Reshaping a nanobody against a putative transcriptional regulator

The binder covers a mostly helical surface of a putative transcriptional regulator from Enterobacterales, where leucines and alanines form a greasy patch edged by charged residues. All structures and binding effects here are computed, and none has been measured.

Target: MVPKRLKAAREAAGLSQEKLAELVGIEGVSLNSRLSNYEVGRNTPSFDFIVRIAKALDYPESYFYTIDDDVAEAILQFHRHKNNAVLNPFYDAQDDARKYKTSLDEAKKMVERLLEFINKSTG

Starting nanobody: QVQLVESGGGLVQAGDSLRLSCAASGRISDFNYSGWFRQAPGKERERVASIYGDTGDTDYADSVKGRFTISRDNAKRTLYLQMNTLKPEDTAVYYCAALERRSGDYWGQGTQVTVSS

Backbone model:
């Protein structure tokens, strides 16, 4: 695990060391002390811990194991835009169509609820 | 401003079931993490269950696996904890929490669950 990646991800989320440790379930006498040791490289966290961190912060697991700063950032951007054809060469138009259909169904429900509200207010 | 409010706590007997609810109010938020936590008297607050982002993946503390189920209803902006086969050791104040990517974490005030033998 690359310690500066953990620190960067935590700070981007606006979390203290203690709060992040609490949210992902680190047990022990001093939660802040444990996460601090991971961020300075004194101790190495388990992969299971990194998976929980990654899920909670919406980061790809590989980000935390990538030494090169530019590659780590590229991995993060790919993760955040993985359904965008410009940023993802493995983009599947069929997957995108399913998401647009879902989004259209949600938008239709919102319009229907708005029309019901307007009709109640004018009736 | 987002507020989280827990409900559904109370006094029950060992072996009973109870369902906790956590309603989110205020502006519409996109939480990439929500969870239930508990704090027993004299102990540190511990994670009970988590539900993640768009996938809806769940994770549980070992002490509650198979007995507790976390779920959410995004349309109602409500997080649930179904607690089955309750034990006296589950006695605690239960808190819901959520994490919004850029705004940090939000916590409720807690609801008391007491399990008598």
């Amino acid at each position: 695990m690359v310690p500066k990646r953990l620190k960067a991800a935590r700070e981007a989320a606006g979390l203290s060391q203690e709060k992040l440790a609490e949210l992902v379930g680190i047990e022990g006498v001093s939660l802040n002390s444990r996460l601090s040791n991971y961020e300075v490289g004194r101790n190495t966290p388990s992969f299971d811990f990194i998976v929980r961190i990654a899920k909670a912060l919406d980061y790809p697991e590989s980000y935390f194991y990538t030494i090169d700063d530019d590659v780590a950032e590229a991995i993060l951007q790919f993760h955040r835009h993985k359904n965008n054809a410009v940023l993802n060469p493995f983009y599947d138009a069929q997957d995108d169509a399913r998401k647009y259909k879902t989004s259209l169904d949600e938008a239709k429900k919102m319009v229907e609820r708005l029309l019901e509200f307007i009709n109640k207010s004018t009736g | 401003q987002v507020q989280l409010v827990e409900s559904g706590g109370g006094l029950v007997q060992a072996g009973d079931s109870l369902r906790l609810s956590c309603a989110a109010s205020g502006r519409i938020s996109d939480f990439n993490y929500s969870g239930w936590f508990r704090q027993a008297p004299g102990k540190e607050r511990e994670r009970v269950a988590s539900i993640y982002g768009d996938t809806g993946d769940t994770d549980y503390a070992d002490s509650v696996k198979g007995r507790f189920t976390i779920s959410r209803d995004n349309a109602k902006r409500t997080l649930y904890l179904q607690m089955n086969t309750l034990k006296p050791e589950d006695t605690a104040v239960y808190y819901c929490a959520a994490l919004e990517r850029r705004s940090g974490d939000y916590w409720g005030q807690g609801t008391q669950v007491t399990v008598s033998s």

Numbering runs sequentially along each chain, not by an antibody scheme. Swaps are always in the binder, whose recognition loops are CDR1, CDR2 and CDR3. Each trial is built on, and compared with, the best design so far.

1. What do N32R and R101M do? In CDR1, Asn32 hydrogen-bonds to the backbone of target Ala56, while Arg101 in CDR3 forms a salt bridge with target Asp58. Predicted affinity falls sharply, and the variant cannot be placed reliably. Methionine has no charge to offer Asp58, which may contribute.

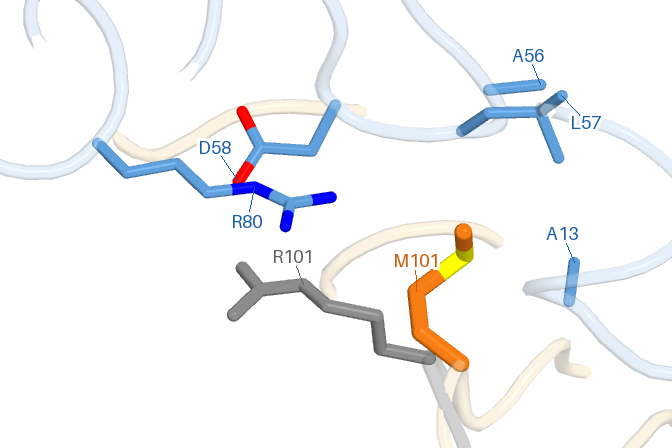
R101M near target Asp58 and Arg80, with the old side chain gray, the new one orange and target residues blue. Here and below, any dashes link polar atoms that lie close in one sampled model; the text goes by what most predictions agree on, which may be fewer bonds.

2. How do Y52L, A97E and L99F fare? Tyr52 in CDR2 rests against target Lys55 and Ala56; in CDR3, Ala97 grazes target Leu23 and Leu99 meets target Leu15. The set is expected to reduce affinity greatly, leaving the binding mode uncertain. Putting a charge beside a leucine is one plausible cost.

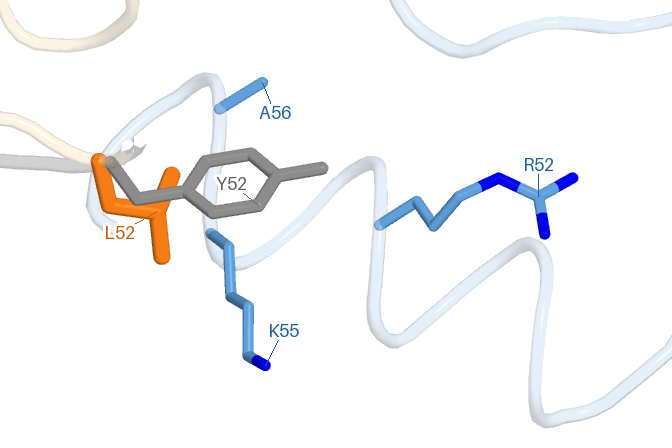
Y52L near target Lys55 and Ala56.

3. What about Y52V, D57M and G104N? Tyr52 covers target Lys55 and Ala56, Asp57 in CDR2 pairs with that lysine, and Gly104 in CDR3 skims target Ala13 and Leu15. Predicted affinity falls steeply, with no dependable pose. Removing both a ring and a charge may leave Lys55 poorly partnered.

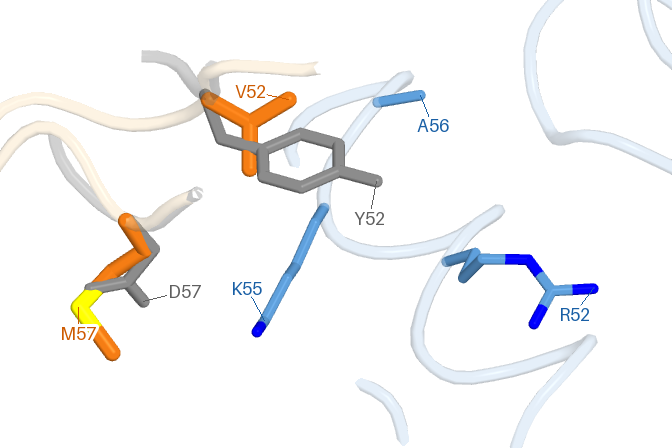
Y52V and D57M near target Lys55 and Ala56.

4. What follows from N32S, S50Q and Y52R? Asn32 and Tyr52 both contact target Ala56, and Ser50 in CDR2 brushes target Leu23. Predicted affinity falls a long way, and the pose is unresolved. Arginine may be a poor substitute for tyrosine beside positively charged target Lys55.

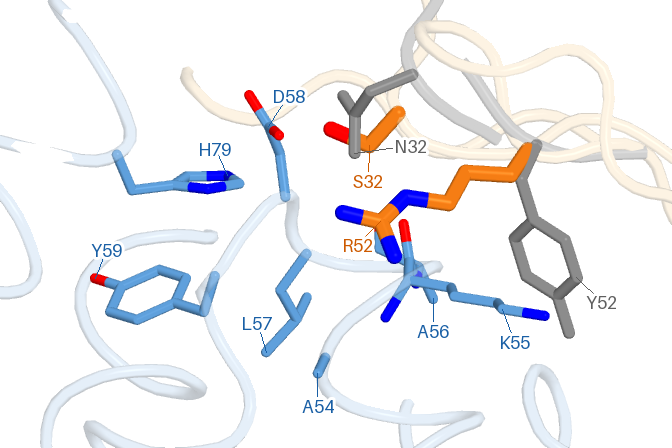
Y52R and N32S near target Lys55, Ala56 and Asp58.

5. What happens with R101Y and D105G? These CDR3 residues form salt bridges, Arg101 with target Asp58 and Asp105 with target Lys19; Asp105 also touches target Leu15. The pair is expected to reduce affinity markedly, and no reliable complex emerges. Neither replacement can form an ion pair, a likely cost.

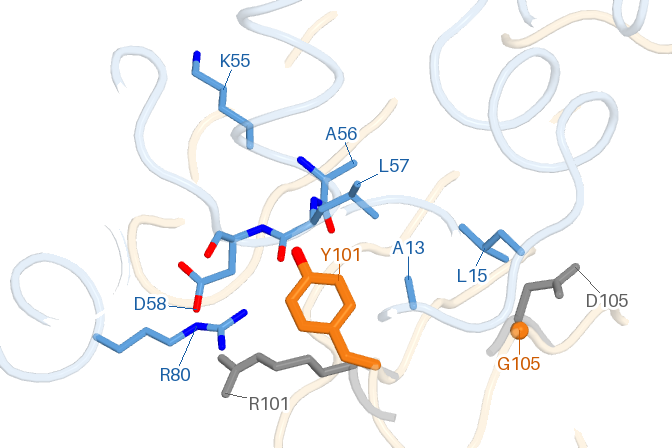
R101Y and D105G near target Leu15 and Asp58.

6. Where do D57E, R101W and G104Y lead? Asp57 and Arg101 pair with target Lys55 and Asp58 respectively, and Gly104 lightly touches target Ala13 and Leu15. Predicted affinity falls heavily, with the placement in doubt. Glutamate preserves its position's charge, but tryptophan does not, and two large rings may crowd CDR3.

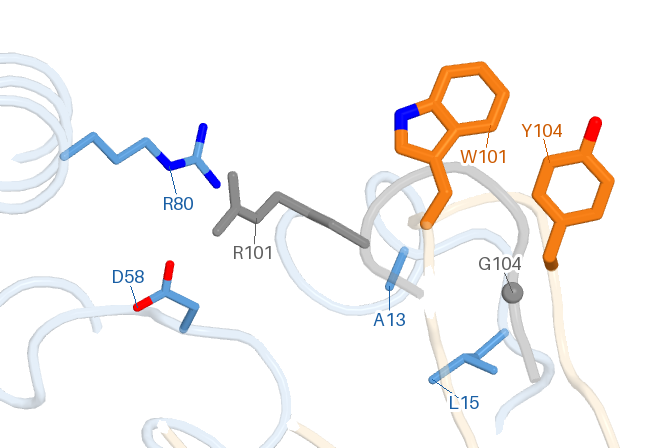
R101W and G104Y near target Ala13, Leu15 and Asp58.

7. What is the effect of I28L and S34L? Neither CDR1 residue has a lasting contact with the target. Predicted affinity rises, and both swaps are carried forward. The leucines also stay off the target, but binder Asn32 now leans on target Asp58, and binder Arg102 nears the like-charged target Arg80. The benefit may be indirect, through the shape of CDR1.

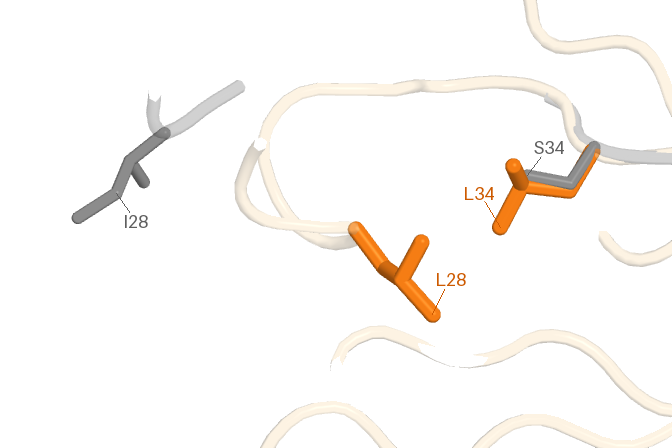
I28L and S34L, with no target residue close enough to draw.

8. How does the design respond to N32T, T55S and L99I? Asn32 touches target Asp58, Thr55 in CDR2 has no regular partner, and Leu99 contacts target Leu15 and Ala56. The trio is expected to enhance affinity and is kept. Thr32 hydrogen-bonds to the backbone of target Ala56 and nestles against target Leu57 and Asp58. Ile99 meets target Leu15 and Leu23, while Ser55 stays clear. Binder Gly104 gains a backbone-to-backbone hydrogen bond with target Ala13. A snugger fit may outweigh losing two links, from binder Asp105 to target Lys19 and from binder Arg47 to the backbone of target Val24.

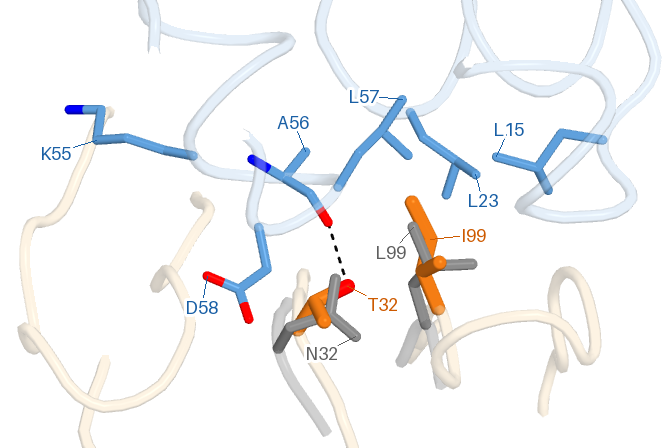
N32T and L99I near target Leu15, Leu23, Ala56 and Asp58.

9. What comes of Y33F and G53I? Tyr33 in CDR1 lies against target Leu23 and Ala56 and hydrogen-bonds to the Leu23 backbone; Gly53 in CDR2 has no persistent contact. Predicted affinity falls sharply, and the pose becomes uncertain. Phenylalanine keeps the ring but lacks the hydroxyl that probably supplies this bond.

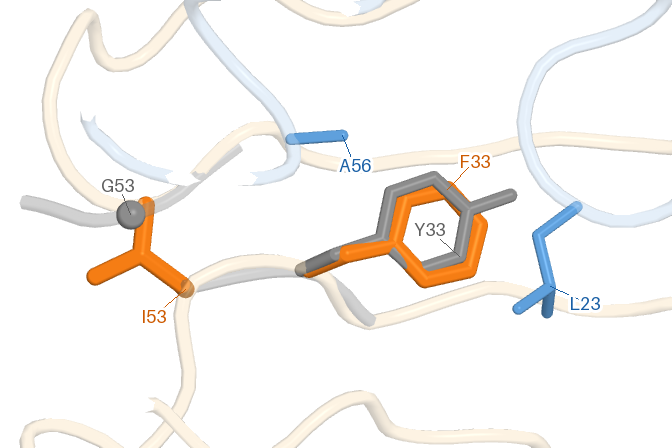
Y33F and G53I, with target Leu23 and Ala56.

10. What about G53I together with R102G and S103R? Gly53 is off the target; in CDR3, Arg102 sits near target Arg80 and Ser103 grazes target Ala13. Predicted affinity rises, so all three stay. Ile53 makes no lasting contact, Gly102 skims target Ala12 and Ala13, and Arg103 brushes Ala13. Binder Asp54 now touches target Asp58. Relieving repulsion from Arg80 may help, although binder Arg47 again approaches target Arg52. Since Ile53 is tolerated here, Y33F becomes the likelier cause in trial 9.

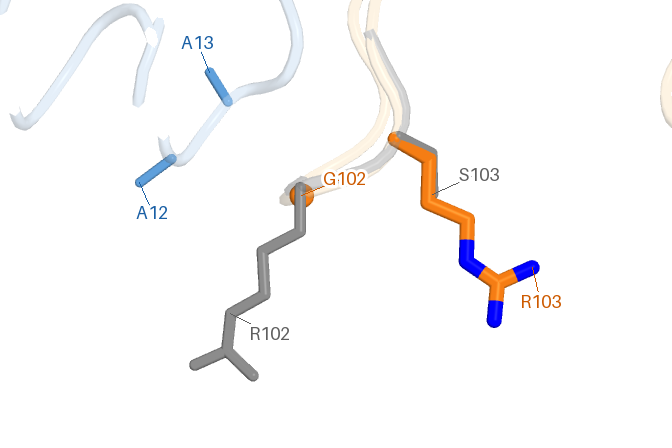
R102G and S103R near target Ala12 and Ala13.

11. How do I53F, D57A and G102L play out? Ile53 is off the target, Asp57 pairs with target Lys55, and Gly102 skims target Ala12 and Ala13. They are expected to reduce affinity greatly, with no trustworthy pose. Alanine cannot keep the salt bridge, though the added bulk elsewhere could also matter.

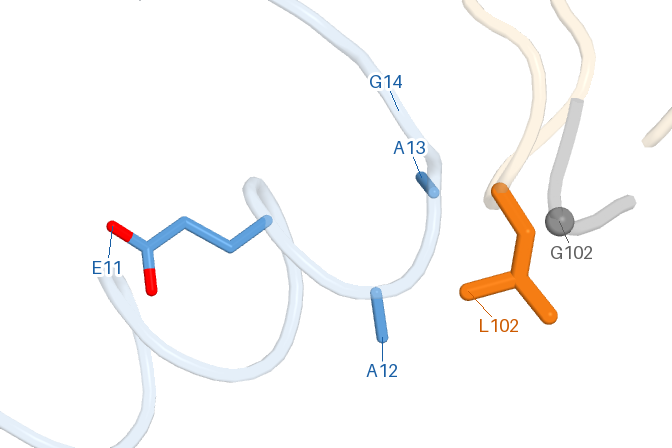
G102L near target Ala12 and Ala13.

12. What do D30S, D54P and D57L bring? Asp30 in CDR1 has no regular partner. Asp54 in CDR2 hydrogen-bonds to target Asn83 and touches the like-charged target Asp58, while Asp57 pairs with target Lys55. Predicted affinity falls steeply, and the placement is unclear. Two polar links are probably forfeited, and proline may distort the loop.

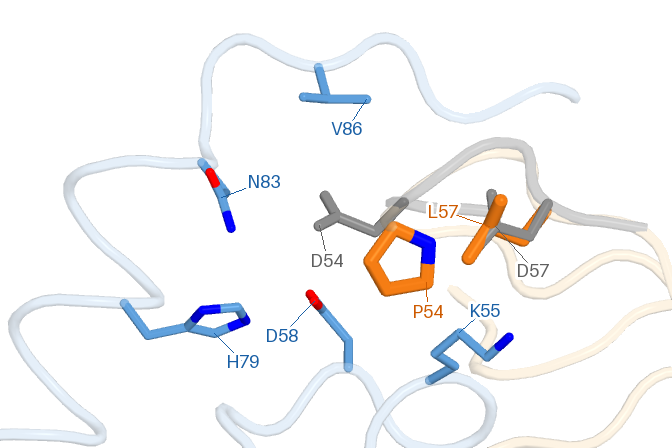
D54P and D57L near target Lys55, Asp58 and Asn83.

13. What happens with R103H and G104R? Arg103 brushes target Ala13, and Gly104 bonds to it backbone to backbone. A large fall in affinity is predicted. Both contacts survive, but binder Ile99 leaves target Leu15, binder Asp54 no longer rests on target Asp58, and binder Arg47 moves from target Arg52. Replacing the flexible glycine may shift CDR3, though the contacts hardly explain so large a loss.

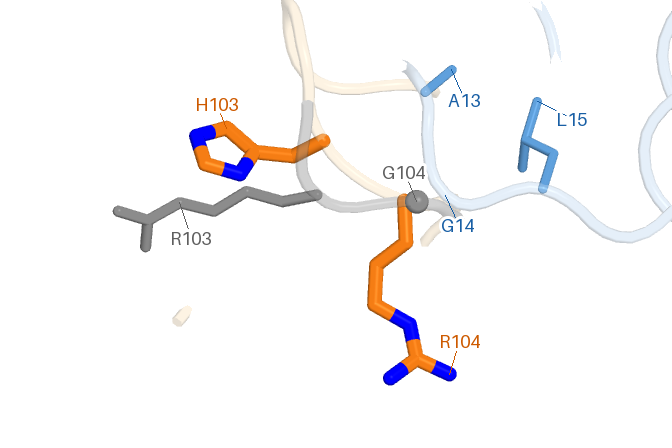
G104R and R103H near target Ala13, Gly14 and Leu15.

14. How do Y52H, I99F and G104W compare? Tyr52 covers target Lys55 and Ala56, Ile99 now sits among target Leu15, Leu23 and Leu57, and Gly104 bonds to target Ala13. Predicted affinity falls far, without a credible pose. The two new CDR3 rings may be too bulky.

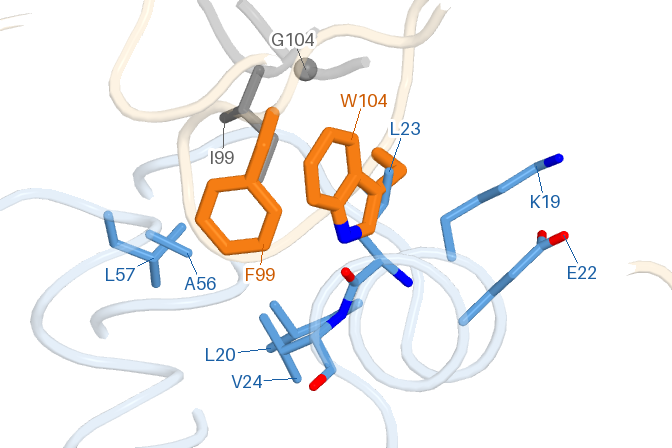
I99F and G104W near target Leu23, Ala56 and Leu57.

15. What follows from D57T, R101N and D105W? Asp57 and Arg101 pair with target Lys55 and Asp58, and Asp105 lies against target Leu15 and Lys19. These swaps are expected to reduce affinity severely, leaving the complex poorly defined. Neutral polar side chains probably cannot replace the two salt bridges.

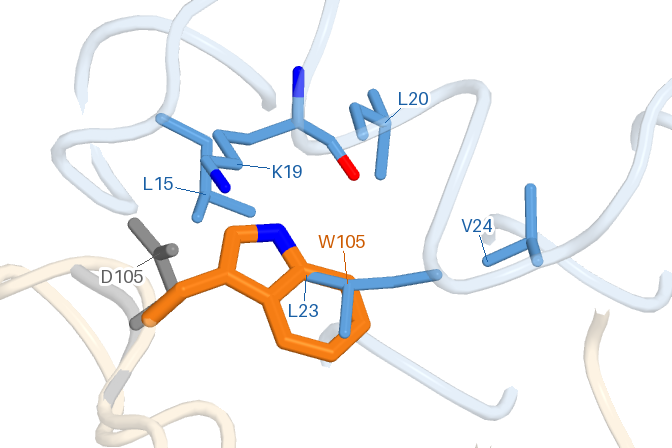
D105W near target Leu15 and Lys19.

16. What do S55F and I99F do? Binder Ser55 now grazes target Lys55, and Ile99 contacts target Leu15, Leu23 and Leu57. Predicted affinity falls sharply, and the pose is doubtful. Phenylalanine at 99 has accompanied a large loss each time, suggesting a poor fit among the leucines, although it is never tested alone.

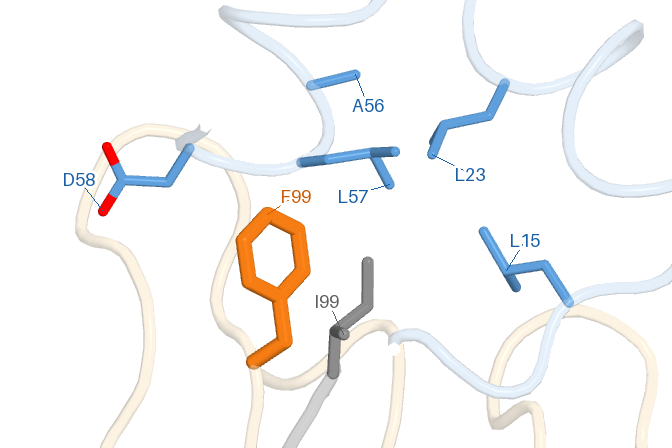
I99F near target Leu15, Leu23 and Leu57.

17. Where do S50W, Y52W and R103K lead? Ser50 brushes target Leu23, Tyr52 rests against target Lys55 and Ala56, and Arg103 skims target Ala13. Predicted affinity falls heavily, with no reliable placement. Two neighboring tryptophans may overfill the space between CDR2 and the target.

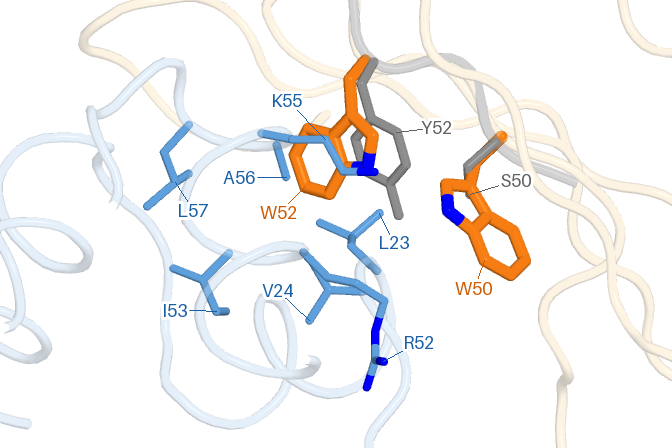
Y52W and S50W near target Leu23, Lys55 and Ala56.

18. What is the effect of S29G, F31L and G102D? In CDR1, Ser29 grazes target Tyr91 and Phe31 has no lasting contact; Gly102 skims target Ala12 and Ala13. Predicted affinity is essentially unchanged, and the swaps are not kept. Gly29 and Leu31 stay off the target, Asp102 adds a faint touch of target Arg80, and binder Arg47 meets target Val24. These peripheral contacts may be too light to matter.

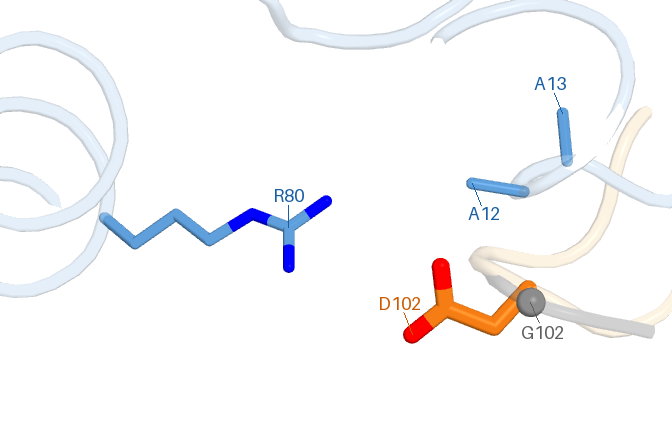
G102D near target Ala12, Ala13 and Arg80.

19. How do D30S, I99T and G102N fare? Asp30 is off the target, Ile99 contacts target Leu15, Leu23 and Leu57, and Gly102 skims target Ala12 and Ala13. The combination is expected to reduce affinity greatly, and its pose is uncertain. Threonine is branched like isoleucine but smaller and polar, probably a poor match for three leucines.

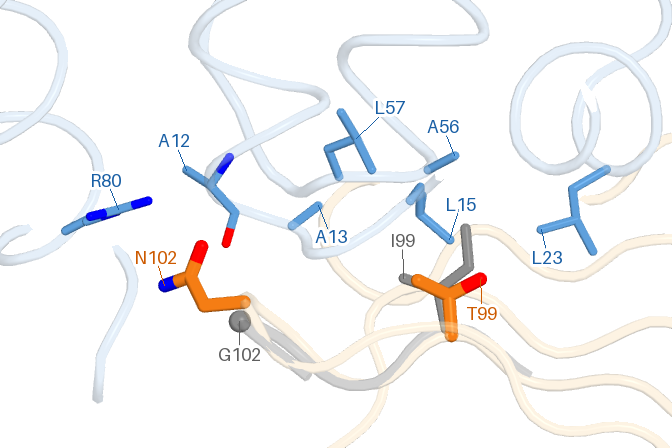
I99T and G102N near target Ala13, Leu15 and Leu23.

The best design overall comes from trial 10 and carries I28L, N32T, S34L, G53I, T55S, L99I, R102G and S103R. Its predicted affinity is far above that of the start, and its interface is modelled with confidence.

Final nanobody: QVQLVESGGGLVQAGDSLRLSCAASGRLSDFTYLGWFRQAPGKERERVASIYIDSGDTDYADSVKGRFTISRDNAKRTLYLQMNTLKPEDTAVYYCAAIERGRGDYWGQGTQVTVSS

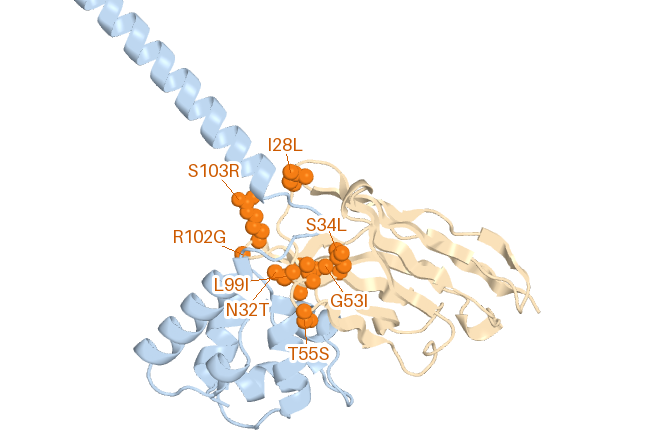
The final complex, with the target pale blue, the binder pale orange and side chains that differ from the start as orange spheres.

What does this target want? Swaps always come in groups, so preferences at single positions are inferences. The predictions favor a medium-sized aliphatic side chain at binder position 99, against target Leu15, Leu23 and Leu57. They favor tyrosines at binder 33 and 52, for the target's Leu23 backbone and its Lys55 and Ala56 surface, and a compact threonine at 32. Flexible glycine suits binder 104, beside target Ala13.

Around this core, binder Asp57 and Arg101 complement target Lys55 and Asp58, and binder Asp54 and Asp105 meet target Asn83 and Lys19. In the framework, never varied here, Phe37 and Trp107 cover target Glu22 and Leu23, while Arg45 pairs with Glu22.

The predictions argue against neutralizing binder 57 or 101, replacing either tyrosine, putting a ring or polar group at 99, enlarging 104, or placing a positive charge at 102 near target Arg80.